Student: A tyrosine in a loop is the only aromatic residue at this site on small ribosomal subunit protein uS17, the target of a nanobody. Numbering runs sequentially along each chain.

Target: MSEKDENVTETASATATAAERGYRKTRRGYVVSDKMEKTIVVQVEDRVKHALYGKVIRRTSKVKAHDEENSAGIGDLVVIAETRPLSATKNWRLVEILEKAK

Starting nanobody: QVQLVESGGGLVQPGGSLRLSCAASGSSSKYRLRGWYRQAPGKQRELVAHIYSSGITDYADSVKGRFTISRDNAKNTVYLQMNSLKPEDTAVYYCNEVDLYLFFDEDADEDEVISWGQGTQVTVSS

The two are predicted to dock like this:
């Protein structure tokens, strides 16, 4: 095992680790509330590997996202992107509706 | 498989303008995130701008107000208009495409999710 790249890597210009700024800013989820003007609540699912059991565990969380056009409704599958946070802490916005609820 | 071809790089004086193009061919995803990244010598690759299929855009703070990303769906091409260029904009510029359906797929291979062009050099020098 003669690799010294993992901890000092400015290695290949891969986007996964070194350019996390772009990817860290997006999440997918279902809209669970659209009652507030220009604001949706999106339920996102995260995967967490449990160290003891080795099984993937799914966790959900809810975040508020800005929906400028009020275009998303409850049940829609959406993509949200993190915006530059102000200290007011709503820092997500709707960027795509992948599937509309029917 | 998506293939991306960049063009439009070159040498330009400070204050000048360039327009980069990135044409895509091959299989097309409905919900694609297209973007421009750059890598200066000795630095990590960084986001410059990206554009969603919805038309929503995002820019790095360092280029906001000077660069404009746009797309032409008929030509399957994304553009980066770079105005008021500065020496610190000197870098190799890469376009990419992210398949947003696969991006969140827990089992998708990274090669299936993200496609990169080979890059085009932009040099801003007096």
């Amino acid at each position: 095992m003669s690799e010294k790249d993992e901890n000092v890597t400015e290695t290949a210009s891969a986007t996964a680790t070194a350019a996390e700024r772009g990817y860290r800013k997006t999440r997918r989820g279902y809209v669970v509330s659209d009652k507030m003007e220009k604001t949706i609540v999106v339920q996102v699912e995260d995967r967490v590997k449990h160290a003891l059991y080795g099984k993937v565990i799914r966790r959900t969380s809810k975040v508020k996202a800005h929906d400028e056009e009020n275009s998303a409704g409850i049940g829609d599958l959406v993509v949200i992107a993190e915006t530059r946070p102000l200290s007011a802490t709503k820092n997500w916005r709707l960027v795509e509706i992948l599937e509309k609820a029917k | 498989q998506v293939q991306l071809v960049e063009s439009g790089g070159g040498l330009v004086q400070p204050g000048g303008s360039l327009r980069l193009s990135c044409a895509a061919s091959g299989s097309s995803s409905k919900y694609r995130l297209r973007g421009w990244y750059r890598q200066a010598p000795g630095k990590q690759r960084e986001l410059v701008a990206h554009i969603y299929s919805s038309g929503i855009t995002d820019y790095a703070d360092s280029v906001k107000g000077r660069f404009t990303i746009s797309r032409d769906n008929a030509k399957n091409t994304v553009y980066l208009q770079m105005n008021s260029l500065k020496p610190e904009d000197t870098a190799v510029y890469y376009c990419n495409e992210v398949d947003l359906y696969l991006f969140f797929d827990e089992d998708a291979d990274e090669d299936e999710v993200i496609s990169w062009g080979q890059g085009t050099q932009v040099t801003v020098s007096s």

How do they meet?

Tutor: The structures and outcomes here are all predictions, with no measurements behind them. The binder's CDR2 lies along the target strand at R93, V95 and E96, while CDR1 and CDR3 meet target L98. Binder F104, in CDR3, rests against target T26, R27, R28 and V79.

Student: What is the verdict on F104L with E110D?

Tutor: Detrimental, in the prediction. Leucine offers less surface than the ring covering the target's T26 patch, while binder E110 only grazes target A16. The variant has no reliable pose, so its contacts are unknown.

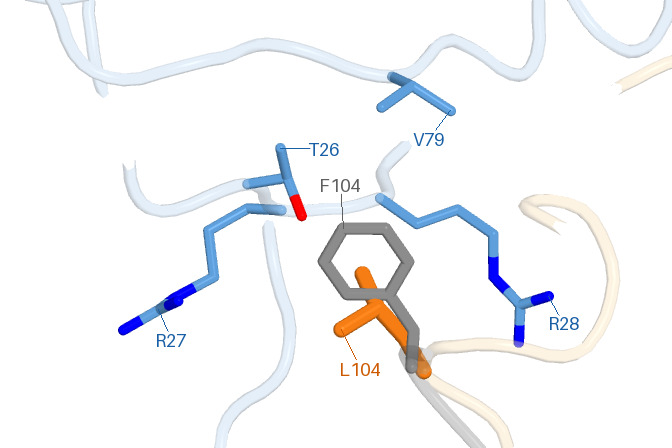
F104L beside target T26, R27, R28 and V79, with the old side chain gray, the new orange and target residues blue. These views use one predicted model apiece and draw its polar contacts as dashes; the discussion ignores those that don't recur across predictions.

Student: Tell me whether V98I with F104W affects binding.

Tutor: It seems to: predicted binding weakens. Binder V98 originally brushes target Y23, and no dependable placement emerges afterwards. Tryptophan may be too bulky for phenylalanine's place, though either edit could be responsible.

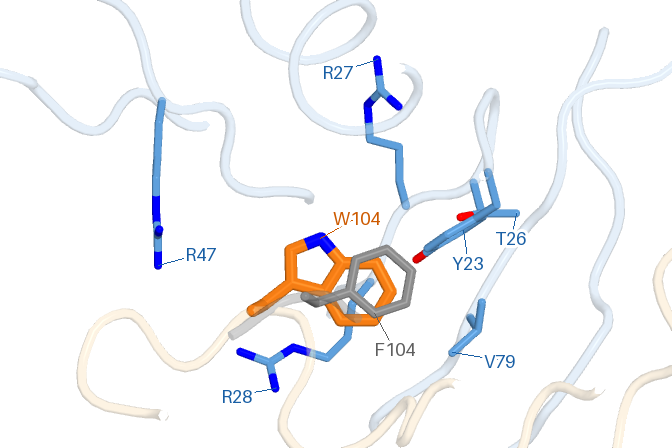
F104W with target Y23, T26, R27, R28 and V79.

Student: With D58E and F104L, is binding tightened or loosened?

Tutor: Loosened, as modelled. Binder D58, in CDR2, has only marginal contact with target R93. The pose is again uncertain, and the repeated loss of the F104 ring is the likelier cause.

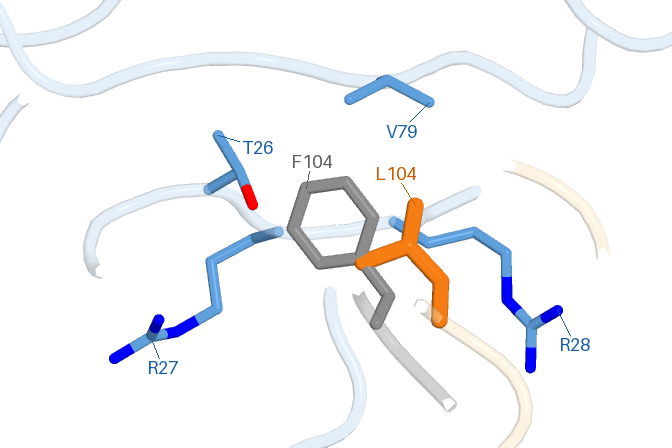
F104L near target T26, R27, R28 and V79.

Student: Would Y52H with S53N hold the target more firmly?

Tutor: No, less firmly, by prediction. Binder Y52 lies against target V95 and E96, and the S53 backbone hydrogen-bonds to that glutamate. Histidine may cover the strand less well, but there is no trustworthy pose to check.

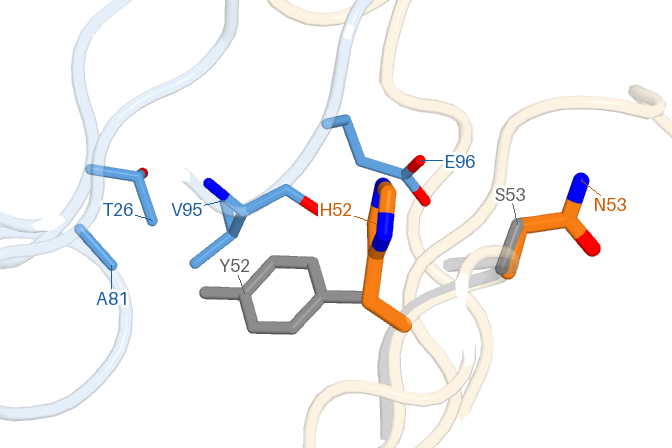
Y52H and S53N overlaid on the earlier pose, near target V95 and E96.

Student: Your verdict on Y31H with I56V?

Tutor: Beneficial, as computed, so this becomes the incumbent, the design that further edits build on. In CDR1, H31 keeps tyrosine's packing on target L98 and the hydrogen bond to its backbone, adding packing and a hydrogen bond with target E96. In CDR2, the smaller V56 still touches target V95. Binder L33 gains target Y23, while binder Y52 loses E96. Histidine's ring nitrogens plausibly suit the glutamate, but neither edit is isolated.

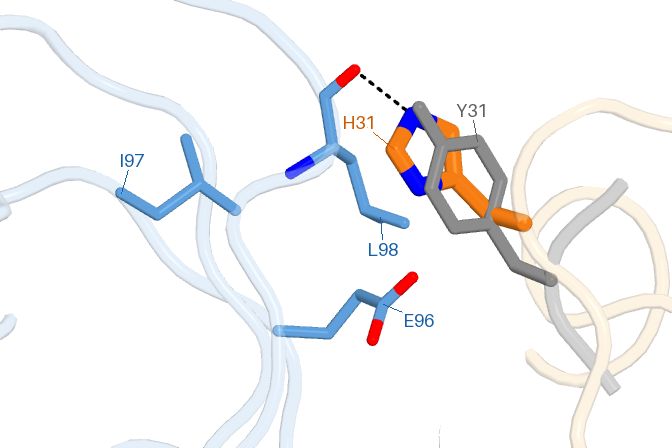
Y31H beside target E96, I97 and L98.

Student: Does T57S with F103L affect binding?

Tutor: It doesn't appear to in the prediction, so the incumbent stays. Binder position 57 loses its backbone hydrogen bond to target R93, and CDR3 position 103 trades target A18 and Y23 for T15. The shifted binder gains a salt bridge to target R84 and loses one to R24, so the changes may cancel.

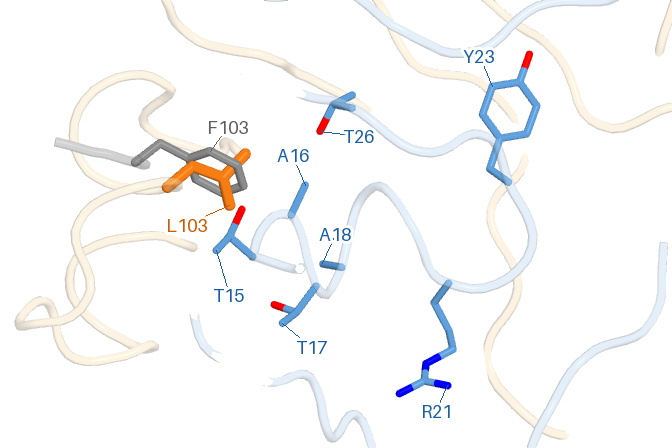
F103L with target T15, A18 and Y23.

Student: Do S53G and F104M tighten or loosen binding?

Tutor: They are expected to loosen it greatly. No convincing pose remains. Glycine may make the backbone facing target E96 too flexible, and methionine lacks a flat ring for the target's T26 patch.

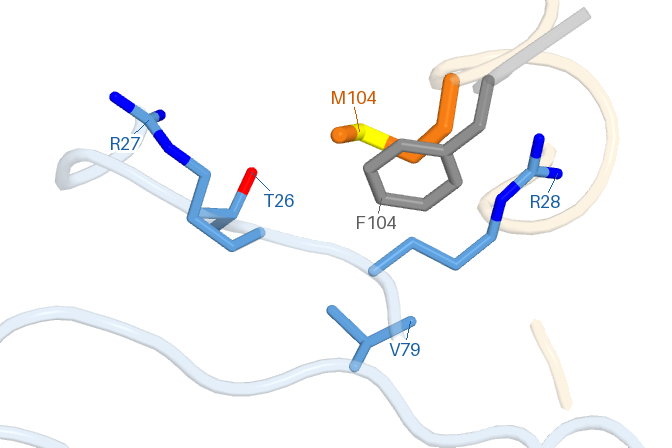
F104M beside target T26, R27, R28 and V79.

Student: Would N96G with L100F give a firmer hold?

Tutor: No, a weaker one is predicted. In the incumbent's CDR3, N96 hydrogen-bonds to target Y23 and L100 leans on target E96. Removing the amide or adding bulk could hurt, but the new contacts are unresolved.

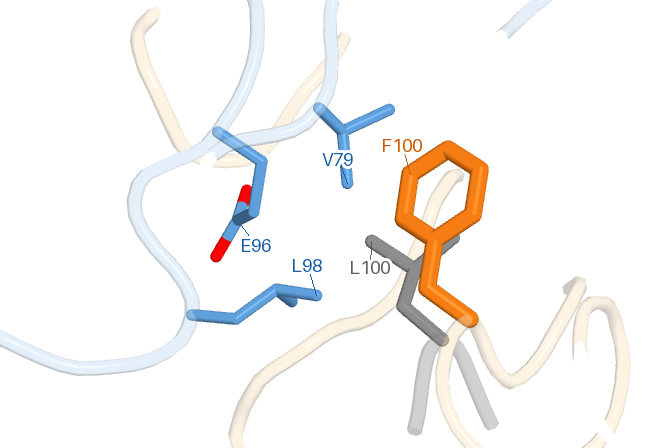
L100F near target V79, E96 and L98.

Student: And the verdict on S54T with I114M?

Tutor: Detrimental, as modelled. In CDR2, T54 keeps the hydrogen bond to target V95's backbone and adds packing, but loses the backbone bond to target E96. In CDR3, M114 gives up isoleucine's contact with target R21. The pose shifts, and new bonds elsewhere apparently fail to compensate.

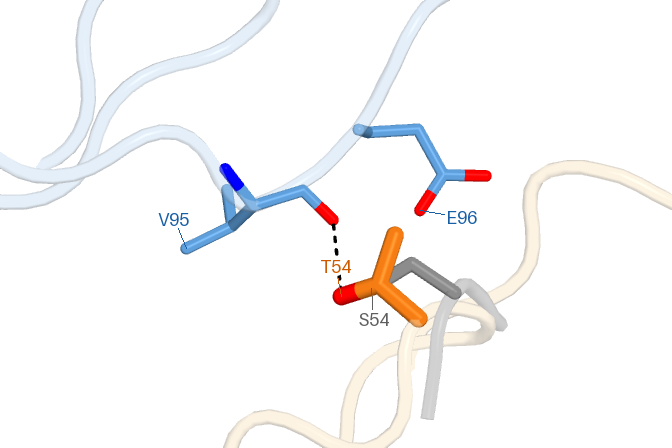
S54T beside target V95 and E96.

Student: Tell me whether F103L with D107Y changes binding.

Tutor: It seems to: predicted binding improves, and both edits carry forward. Binder L103 keeps target Y23 and releases A18, while CDR3 position 107 has no lasting contact before or after. The pose shifts, and framework Y37 meets target A19 and G22, hydrogen-bonding to the glycine's backbone, though binder H31 loses its bond to L98. The framework contacts may explain the gain.

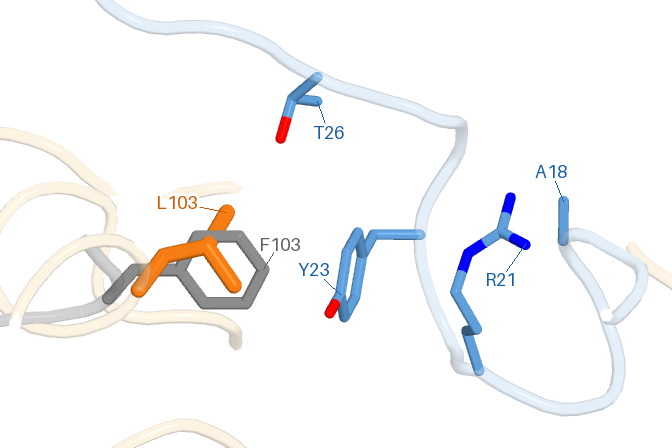
F103L with target A18, R21, Y23 and T26.

Student: With L100K and F104T, is binding tighter or looser?

Tutor: Far looser, by prediction. The binder finds no reliable placement. Lysine might seem suited to target E96, but these edits replace two hydrophobic contacts, there and at the target's T26 patch, with polar side chains.

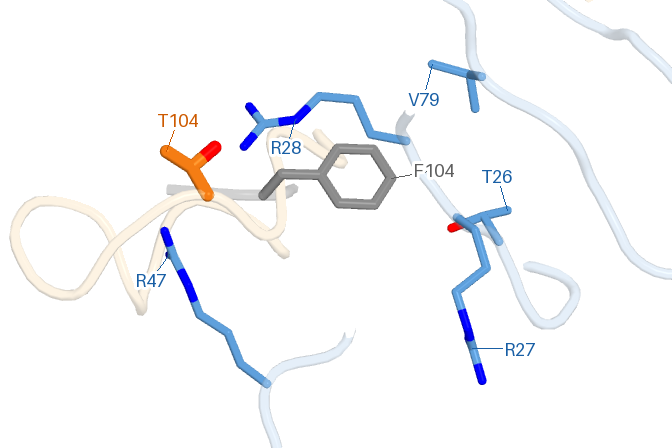
F104T overlaid on the earlier pose, near target T26, R27, R28 and V79.

Student: Would Y52E with D58E grip more firmly?

Tutor: No, much less firmly, as computed. The incumbent's D58 forms a salt bridge with target R24, and its Y52 covers target V95 and E96. A glutamate there may repel E96, though the resulting pose is uncertain.

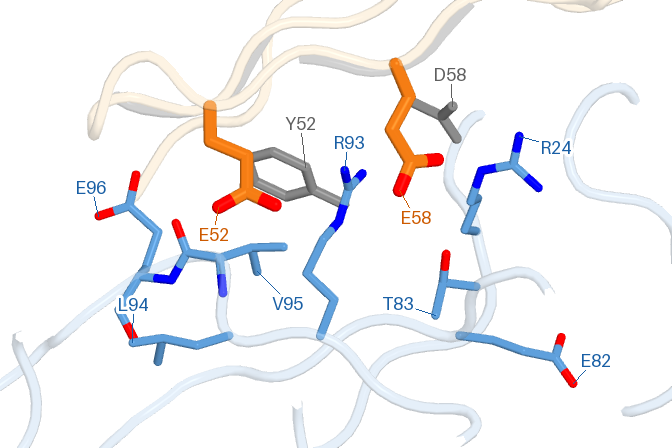
Y52E and D58E overlaid on the earlier pose, near target R24, V95 and E96.

Student: What is the verdict on D58Q with L100N?

Tutor: Strongly detrimental, in the prediction. Glutamine removes the charge paired with target R24, and asparagine replaces the hydrophobic side chain against target E96. Both could matter, and no clear pose survives.

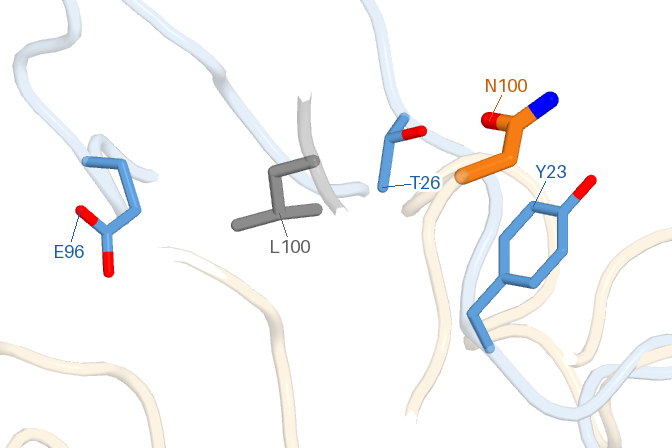
L100N overlaid on the earlier pose, near target Y23, T26 and E96.

Student: Does Y101I with V113I affect binding?

Tutor: It seems to: modelled binding improves, giving a new incumbent. In CDR3, I101 still contacts target L98 but lacks tyrosine's hydrogen bond to its backbone, and position 113 makes no stable contact either way. An aliphatic partner may suit that leucine, but the contacts don't explain the gain.

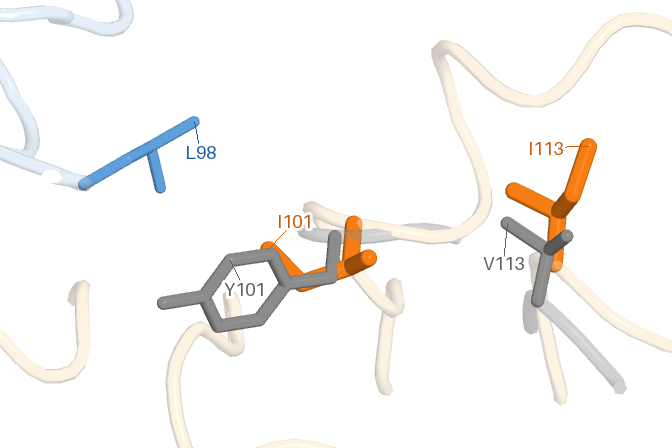
Y101I and V113I with target L98.

Student: Do R32F and L33F tighten or loosen the hold?

Tutor: They loosen it sharply, by prediction. These CDR1 positions keep their partners, 32 skimming target E96 and 33 touching target Y23. Elsewhere contacts rearrange, with binder Y37 losing target A19 and binder Y52 losing target E96. Two new rings may crowd the interface.

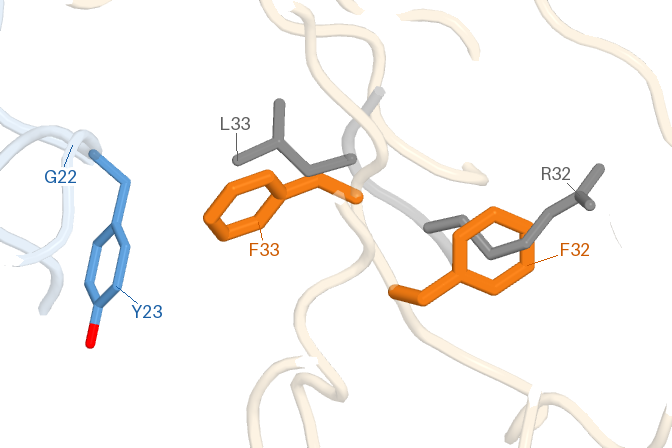
L33F and R32F with target G22 and Y23.

Student: Would N96T with F104W hold on more firmly?

Tutor: No, a far weaker hold is expected. The incumbent's N96 hydrogen-bonds to target G22's backbone, which threonine may not reach, and tryptophan may again fit the target's T26 patch poorly. The variant cannot be placed with confidence.

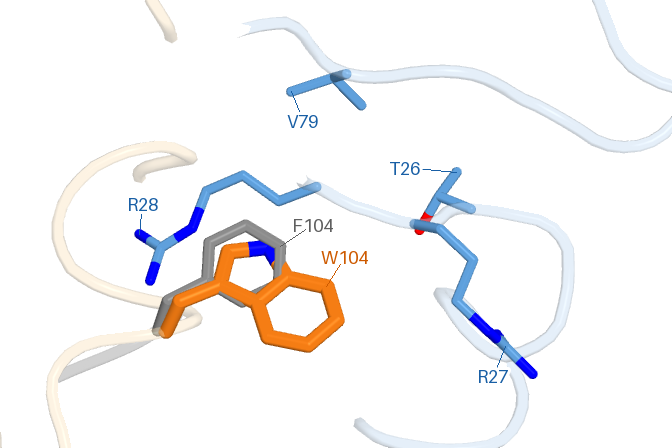
F104W beside target T26, R27, R28 and V79.

Student: Your verdict on D58E with L103M?

Tutor: Detrimental, as computed. Binder E58 keeps the salt bridge to target R24 and adds packing there, while M103, like leucine, touches target Y23 and T26. The contacts leave this loss unexplained.

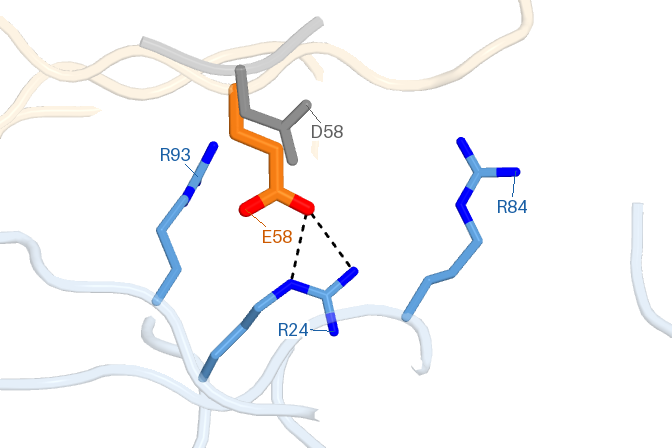
D58E near target R24, R84 and R93.

Student: Tell me whether V56I with L103F affects binding.

Tutor: It seems to: predicted binding weakens greatly. Binder I56 keeps target V95 but loses R93, and F103 leaves target Y23 and T26 for T15. The pose shifts, and framework Y37 and R45 lose target A19. The larger side chains may no longer fit this arrangement.

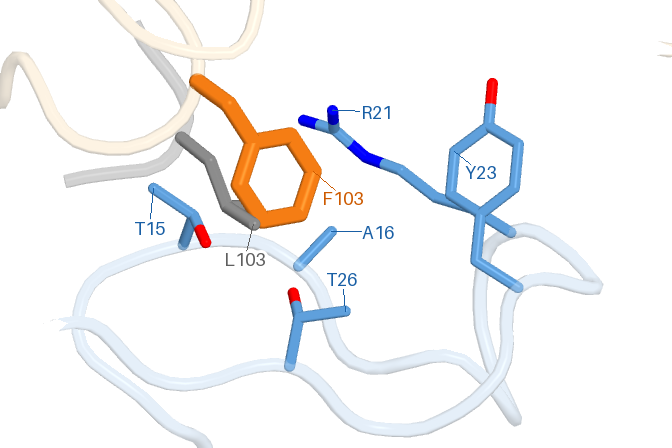
L103F with target T15, Y23 and T26.

Student: With R32N and I114Y, is binding tightened or loosened?

Tutor: Loosened, as modelled. Binder position 32 still only grazes target E96, while 114 moves from target G22 to A16. In the shifted pose, binder Y37 loses target A19 and G22, suggesting that the new tyrosine disturbs the fit against the loop.

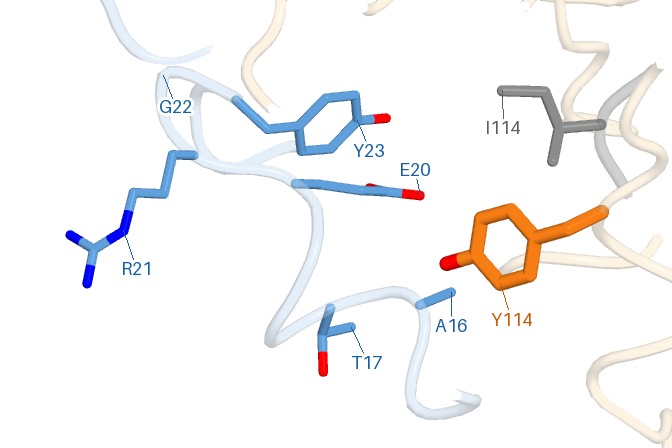
I114Y near target A16, G22 and Y23.

Student: Which design comes out best overall?

Tutor: The one carrying Y31H, I56V, Y101I, F103L, D107Y and V113I. It is predicted to bind far better than the start, with moderate confidence in its interface.

Its sequence: QVQLVESGGGLVQPGGSLRLSCAASGSSSKHRLRGWYRQAPGKQRELVAHIYSSGVTDYADSVKGRFTISRDNAKNTVYLQMNSLKPEDTAVYYCNEVDLILLFDEYADEDEIISWGQGTQVTVSS

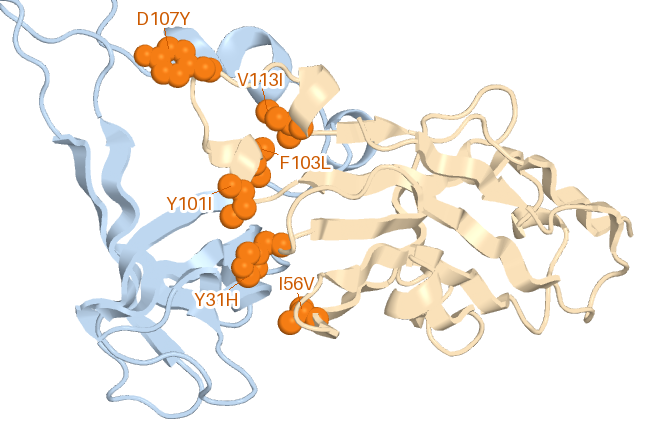
The final complex, with the target pale blue, the binder pale orange and the changed side chains as orange spheres.

Student: So what does this target want from a binder?

Tutor: The predictions favor phenylalanine at binder 104, against target T26, R27, R28 and V79. Along the target strand from R93 to L98, they favor hydrogen bonds from binder H31, S53, S54 and T57, an aromatic Y52, a compact V56, and aliphatic L100 and I101. Target Y23 suits leucines at binder 33 and 103, target G22 takes hydrogen bonds from binder Y37 and N96, and target R24 pairs with the short, acidic binder D58.

Because the edits come in pairs, each preference is an inference. With that caution, the predictions argue against replacing binder F104, putting an acid at 52 or a polar residue at 100, lengthening D58, or adding rings at 33, 103 or 114, beside the target's tyrosine loop.